# Replacing side chains in a minibinder against an anti-sigma factor antagonist

A glycine set within a helix leaves a bare spot on the surface of this target, an anti-sigma factor antagonist from Desulfovibrionaceae. Around it lie small polar residues and a patch of hydrophobic side chains.

Target sequence: MENLTIKRLGGALLLKYAGEITLEMTADLKRRLEAELGEGEGQVRAVVIDLSAVPFMDSSGIGFLVSCNTRMKSSGKAFYLYQLSPAVEKTLGLVQLLGFFSVLPDETALTGVCE

Starting binder, 65 residues: SEMIRLLRAIAAHLRAQGEGFRDFVLQLAERHGFDLDEVEERFNRADEDDFSVALDLFKKIEEQQ

Structure prediction before any mutation:
């Protein structure tokens, strides 16, 4: 998947996707994330999704984020969003989900999670 | 409303995946100050559909706006 970068940075997986997150993309994103978590089991304590290059997200994309959040919590691990685009932030705000997720405010916070 | 339509679609997606639907609804209820025991009790009723419970919650959240 050319539009997807996953990096292991310390105790975190940083996932960056460029493009719209719709139903077609959520299955592949889920598969890739699960594969990376399986490889780093015990060592990965957090997942961070960088959304800076995501200009649009529909209900399936938001459902994907909700599912990721639930799965990480059930595993005793943290889940964060990073760099919401204005459109995605507006959509999450509209459905009252901005407070639902832990959103990293800046690069200092991101670096702290990766340690 | 647009909020309710989007929340309904998110809930439908989670229901179709077979994972996270009740957790999603319960977390929203908690964040908006609703009684989690009441919501869980409604989920466990044989005479009430889980999706109807979710829709009722979404409407109540909108009323708080």
């Amino acid at each position: 998947m050319e539009n997807l970068t996953i990096k292991r940075l310390g105790g975190a997986l940083l996932l960056k996707y460029a493009g719209e997150i719709t139903l077609e993309m959520t299955a592949d994103l889920k598969r890739r994330l699960e594969a990376e978590l399986g490889e780093g089991e015990g060592q990965v304590r957090a997942v961070v999704i960088d959304l800076s290059a995501v200009p649009f997200m529909d209900s399936s994309g938001i459902g994907f984020l909700v599912s990721c959040n639930t799965r990480m919590k059930s595993s005793g691990k943290a889940f964060y969003l990073y760099q919401l685009s204005p459109a995605v932030e507006k959509t999450l705000g509209l459905v009252q989900l901005l407070g639902f997720f832990s959103v990293l405010p800046d690069e200092t916070a991101l670096t702290g999670v990766c340690e | 409303s647009e909020m309710i339509r989007l929340l309904r679609a998110i809930a439908a997606h989670l229901r179709a995946q077979g994972e996270g639907f009740r957790d999603f609804v319960l977390q929203l209820a908690e964040r908006h100050g609703f009684d989690l025991d009441e919501v869980e009790e409604r989920f466990n009723r044989a005479d009430e559909d889980d999706f109807s419970v979710a829709l009722d919650l979404f409407k109540k959240i909108e009323e708080q706006q």

That glycine is the target's G63. The binder's first helix crosses it and extends to target L94 and V95, while its second helix covers target L97 and F100. Nothing here comes from an assay: all structures and effects on binding are computed. Each variant makes one replacement in the running best, the best binder up to that point.

1. The first replacement is Q to H at position 27, in the second helix, where glutamine rests against target F100. The predicted interface is better than that of the starting design, and H27 is carried forward. Histidine keeps the F100 contact and adds a hydrogen bond to the backbone of target Q96, while binder R31 moves its hydrogen bond from target G99 to Q96. The ring probably suits this spot by combining a flat face with a polar edge.

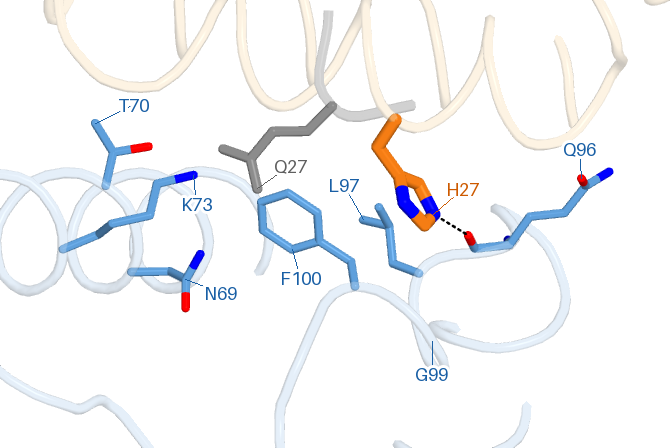
Q to H at position 27, with the old side chain gray, the new one orange and target residues, including Q96 and F100, blue. These views use one predicted model apiece and draw its polar contacts as dashes; a bond that most other predictions lack is treated as absent in the text.

2. Next comes E to D at position 19, a loop residue that forms a salt bridge with target R71 and a backbone hydrogen bond to target S67. The modelled complex stays about as strong as before, so E19 remains. Aspartate loses the hydrogen bond but lies against R71 and keeps the salt bridge, which suggests that charge matters more here than length.

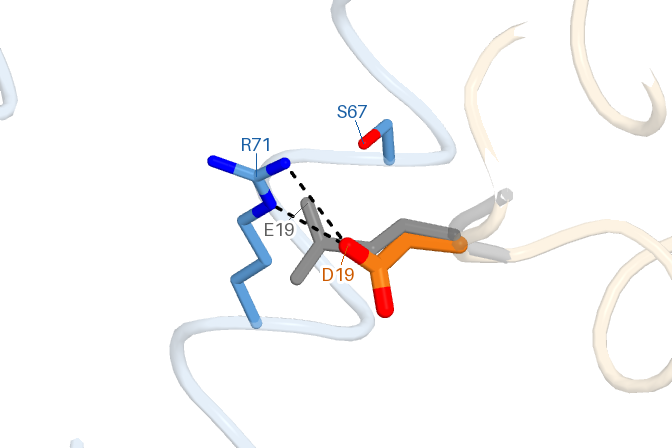
E to D at position 19, beside target S67 and R71.

3. In the second helix, D to I at position 23 replaces a residue that hydrogen-bonds to target T70 and touches F100. Predicted affinity falls, and the variant is set aside. Isoleucine touches both residues without the hydrogen bond. That loss need not be the cause, since a bulky, branched hydrophobic group may simply sit poorly near the start of this helix.

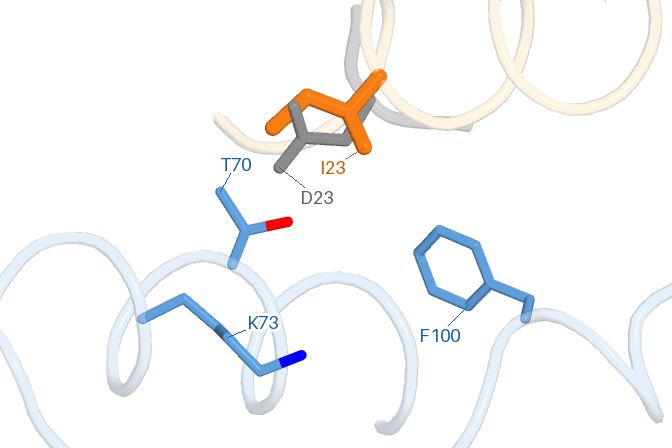
D to I at position 23, with target T70, K73 and F100.

4. The replacement R to F at position 31 changes a second-helix arginine that lies against target Q96 and hydrogen-bonds to it. Binding drops sharply, according to the model, and R31 stays. Phenylalanine still touches Q96 but cannot make that bond, and binder H32 loses its own bond to Q96. This end of the interface appears to need polar partners.

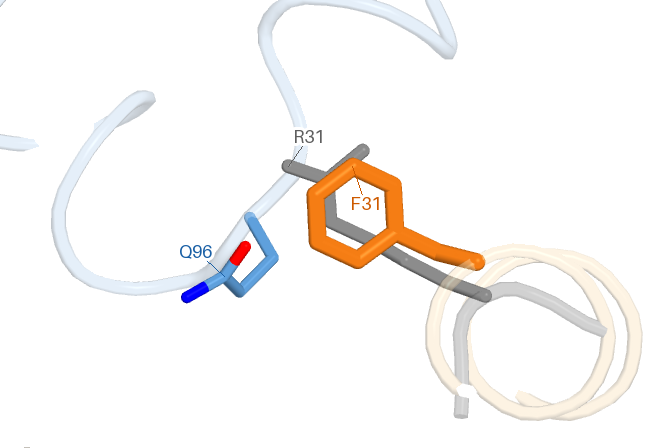
R to F at position 31, next to target Q96.

5. In the first helix, L to Y at position 14 enlarges a side chain that sits on target G63 and V66. With tyrosine introduced, computed affinity falls steeply, so L14 is kept. No reliable pose emerges from which to read new contacts. A plausible explanation is that the long, rigid ring does not fit where the two helices approach closely.

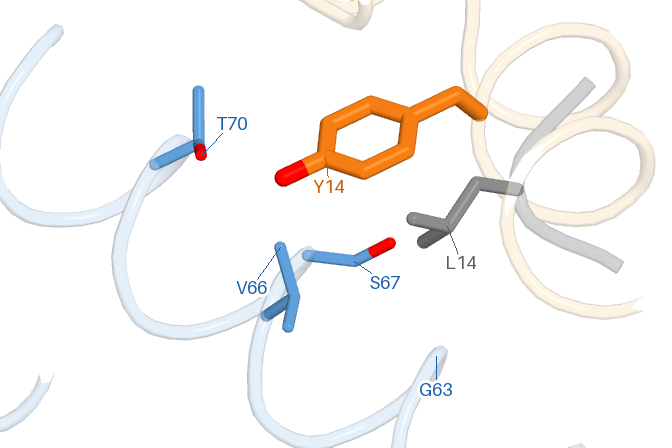
L to Y at position 14, with target G63, V66, S67 and T70.

6. With H to L at position 27, a nonpolar chain replaces the ring that touches target F100 and bonds to the Q96 backbone. The modelled complex appears far less stable than the running best, which keeps H27. Leucine still reaches F100, but the Q96 bond disappears, as do those from binder E19 and D23 to target S67 and T70. Hydrophobic contact seems a poor substitute for polarity here.

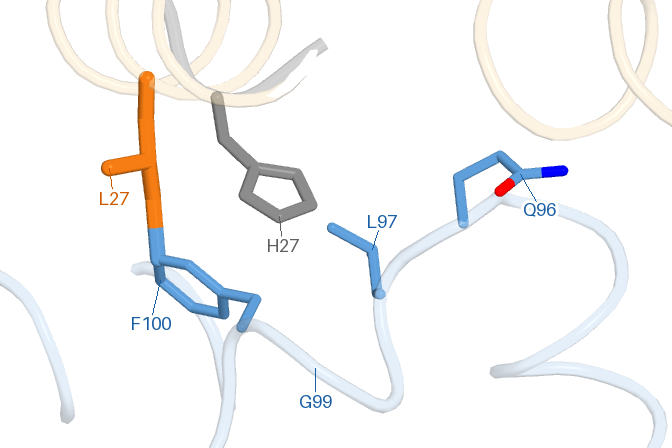
H to L at position 27, among target Q96, L97, G99 and F100.

7. The replacement A to I at position 9 adds bulk to a first-helix residue that only grazes target S59. The predicted interface is far worse than that of the running best, and alanine stays. The variant cannot be placed on the target with confidence. Isoleucine may crowd the surface near S59, since a light contact does not always mean there is room to spare.

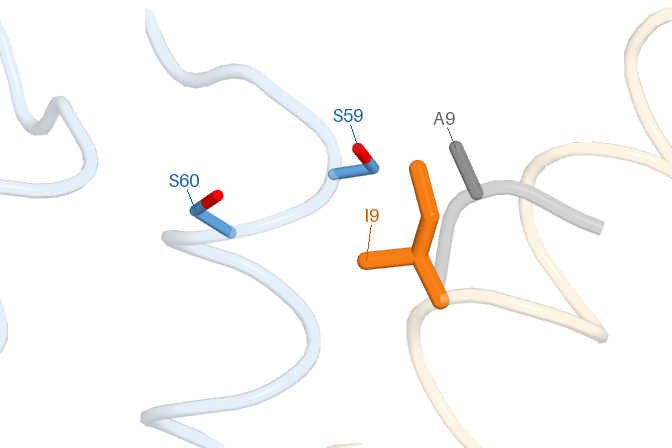
A to I at position 9, near target S59 and S60.

8. In the second helix, F to E at position 24 puts an acid in place of a ring that leans on target L97. The complex is predicted to weaken greatly, and the variant is discarded. Its binding geometry is uncertain, but the likely cost is stripping water from a charged group to press it against a hydrophobic patch.

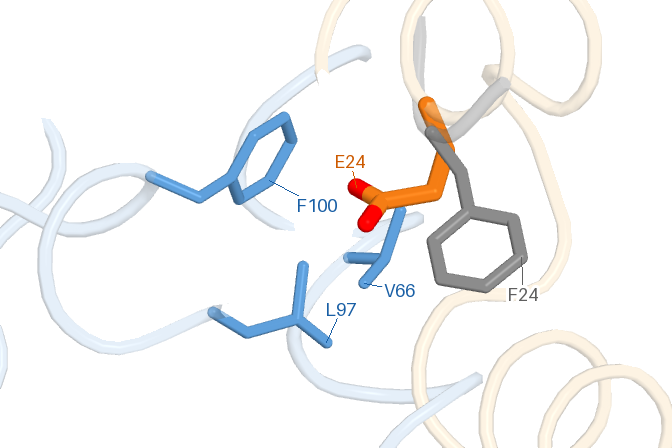
F to E at position 24, laid onto the earlier design's pose, with target V66, L97 and F100.

9. The replacement G to Q at position 20 gives a side chain to a loop residue that just brushes target V66 and T70. Expected affinity falls a long way, so G20 remains. Glutamine hydrogen-bonds to target S67 and touches T70, but binder E19 and D23 lose their bonds to those same residues. The loop may depend on a backbone shape that glycine adopts easily, and new contacts apparently cannot pay for disturbing it.

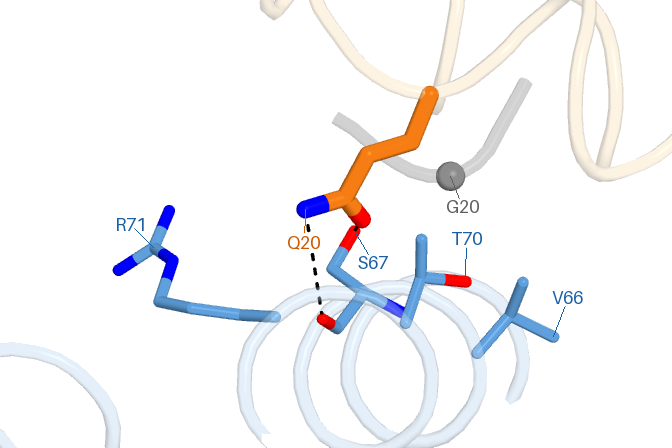
G to Q at position 20, with target V66, S67, T70 and R71.

10. With L to A at position 14, the side chain covering target G63 and V66 shrinks to a methyl group. Modelled binding drops heavily, and leucine is retained. There is no dependable pose, though alanine presumably leaves a gap over the glycine. Together with the tyrosine variant, this points to a space that suits a medium-sized hydrophobic residue.

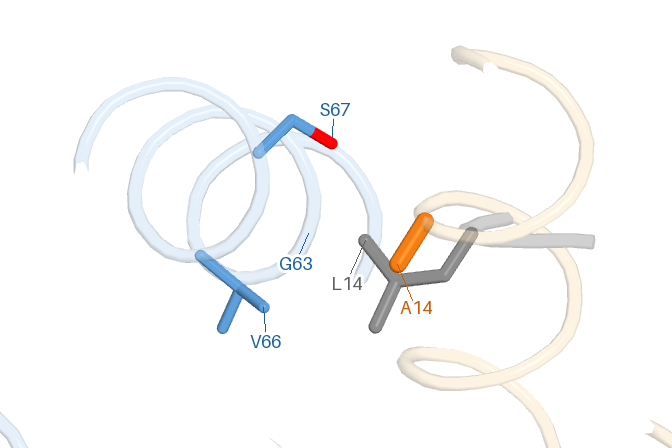
L to A at position 14, facing target G63, V66 and S67.

11. Earlier in the first helix, L to A at position 6 trims a residue in contact with target V95. With alanine introduced, predicted affinity is much lower, so L6 stays. The model settles on no trustworthy arrangement. Leucine's reach is probably needed to hold this end of the helix against the target's hydrophobic surface.

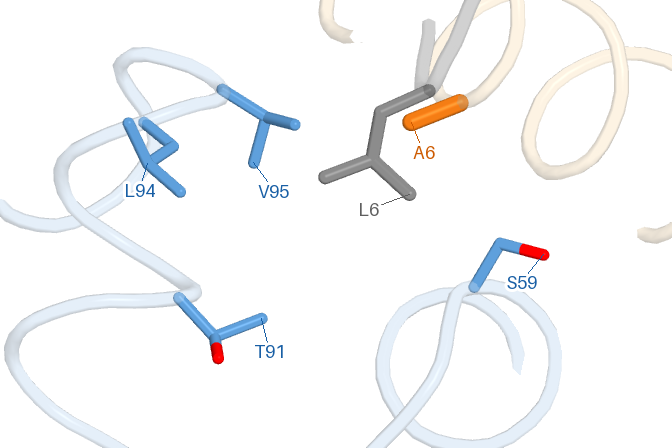
L to A at position 6, with target S59, T91, L94 and V95.

12. The replacement H to L at position 13 removes a first-helix ring that lies on target S60 and G63 and hydrogen-bonds to the S60 backbone. The computed complex appears far less stable than the running best, and the variant is dropped. Its pose is unresolved. Leucine is neither flat nor able to form a side-chain hydrogen bond, and either lack could matter.

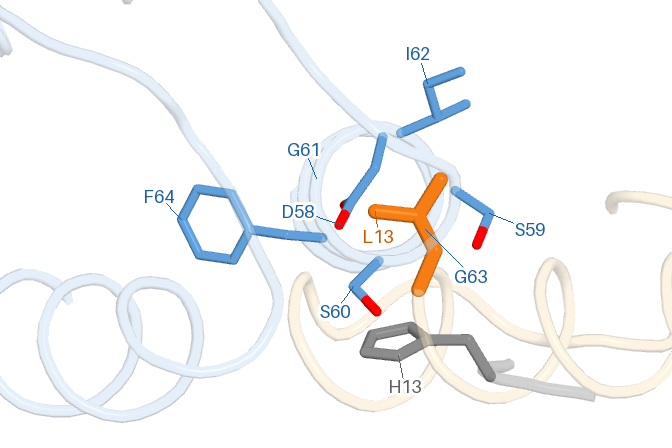
H to L at position 13, laid onto the earlier design's pose, with target residues including S60, G63 and F64.

13. With F to M at position 24, a flexible hydrophobic chain replaces the ring against target L97. The predicted interface improves, and this variant becomes the running best. Methionine touches both V66 and L97 of the target, while binder L28 gains contact with target Q96 and L97. It likely molds to the patch better than phenylalanine, without the charge that glutamate brings.

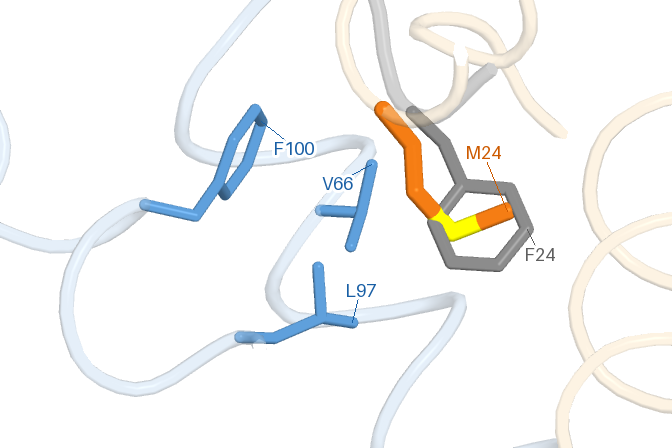
F to M at position 24, with target V66, L97 and F100.

14. In the fourth helix, K to R at position 59 alters a residue with no lasting target contact. The modelled complex holds together about as before, and K59 is left in place. Arginine makes no steady contact either, as one would expect when like charges are exchanged away from the interface.

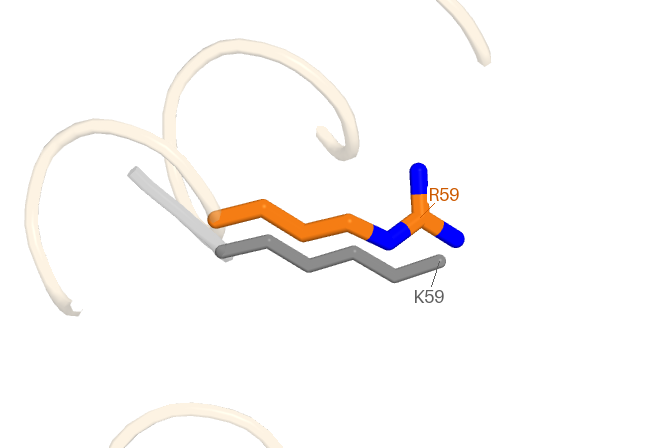
K to R at position 59, with no target residue close enough to be drawn.

15. The replacement H to Y at position 13 enlarges the ring resting on target S60 and G63. Predicted affinity rises, and Y13 joins the running best. Tyrosine keeps both contacts, extends to target L23, T26 and F64, and hydrogen-bonds to T26. Binder Q17 also gains a bond to target K30. Given the leucine result, the position seems to favor a flat ring with a polar group, and tyrosine carries that group farther.

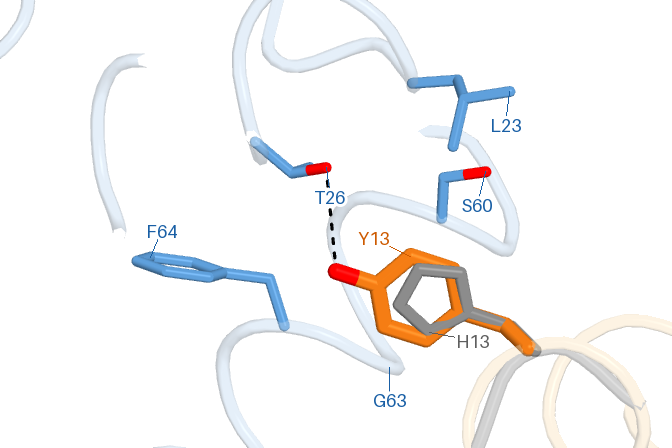
H to Y at position 13, among target L23, T26, S60, G63 and F64.

16. Next is D to P at position 23, where aspartate touches target T70 and F100 and hydrogen-bonds to T70. Binding holds steady in the model, so D23 stays. Proline keeps both contacts without the bond, and binder E19 takes over from Q17 as the partner of target K30. Isoleucine also lacks the bond, so proline may fare better because its compact ring suits the first turn of a helix.

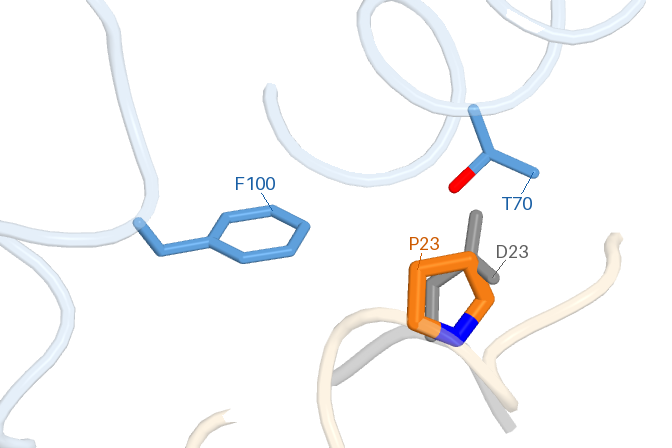
D to P at position 23, beside target T70 and F100.

17. The replacement H to S at position 27 shortens a residue that now lies against target G99 and F100. With serine introduced, computed affinity is about the same, and H27 is retained. Serine still touches F100, while binder R31 shifts from target Q96 to G99. Although the surrounding binder has changed since leucine was tried, the contrast suggests that polarity counts for more here than size.

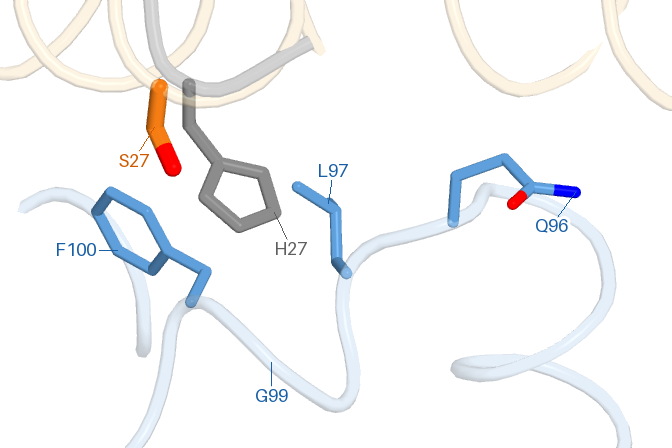
H to S at position 27, with target Q96, L97, G99 and F100.

18. In the first helix, I to V at position 10 takes one carbon from a side chain touching target S59, I62 and V95. The modelled complex appears more stable than the running best, and V10 is adopted. Valine keeps S59 and I62 but gives up V95. Elsewhere, binder M3 reaches target Q96, and binder E19 replaces Q17 at target K30, forming a salt bridge. The contacts do not clearly explain the gain, though the smaller residue may let the helix settle better.

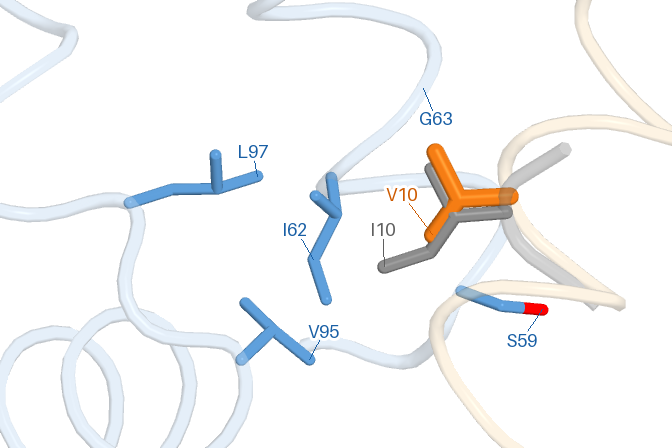
I to V at position 10, with target residues including S59, I62 and V95.

The best design overall carries V10, Y13, M24 and H27, and is predicted to bind far better than the starting binder.

Final sequence: SEMIRLLRAVAAYLRAQGEGFRDMVLHLAERHGFDLDEVEERFNRADEDDFSVALDLFKKIEEQQ

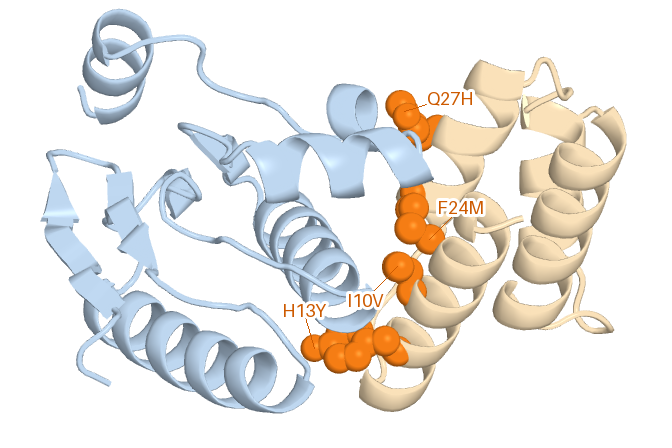
The whole final complex, with the target pale blue, the binder pale orange and the side chains that differ from the start as orange spheres.

Against this target, the predictions favor a hydrophobic core of closely fitted side chains. Binder L6 covers target L94 and V95, the smaller V10 meets target S59 and I62, L14 lies over target G63 and V66, and the flexible M24 meets target V66, L97 and F100. Position 13 does best with a polar-tipped aromatic ring that reaches target T26.

Around that core, they favor mostly polar binder residues: an acid at 19 near target K30 and R71, histidine or serine at 27 beside target F100, and a hydrogen-bonding residue such as arginine at 31 near target Q96. Position 23 accepts aspartate or proline. The predictions argue against added bulk at binder positions 9 and 20, alanine at 6 or 14, tyrosine at 14, a negative charge at 24, leucine at 13 or 27, isoleucine at 23 and phenylalanine at 31.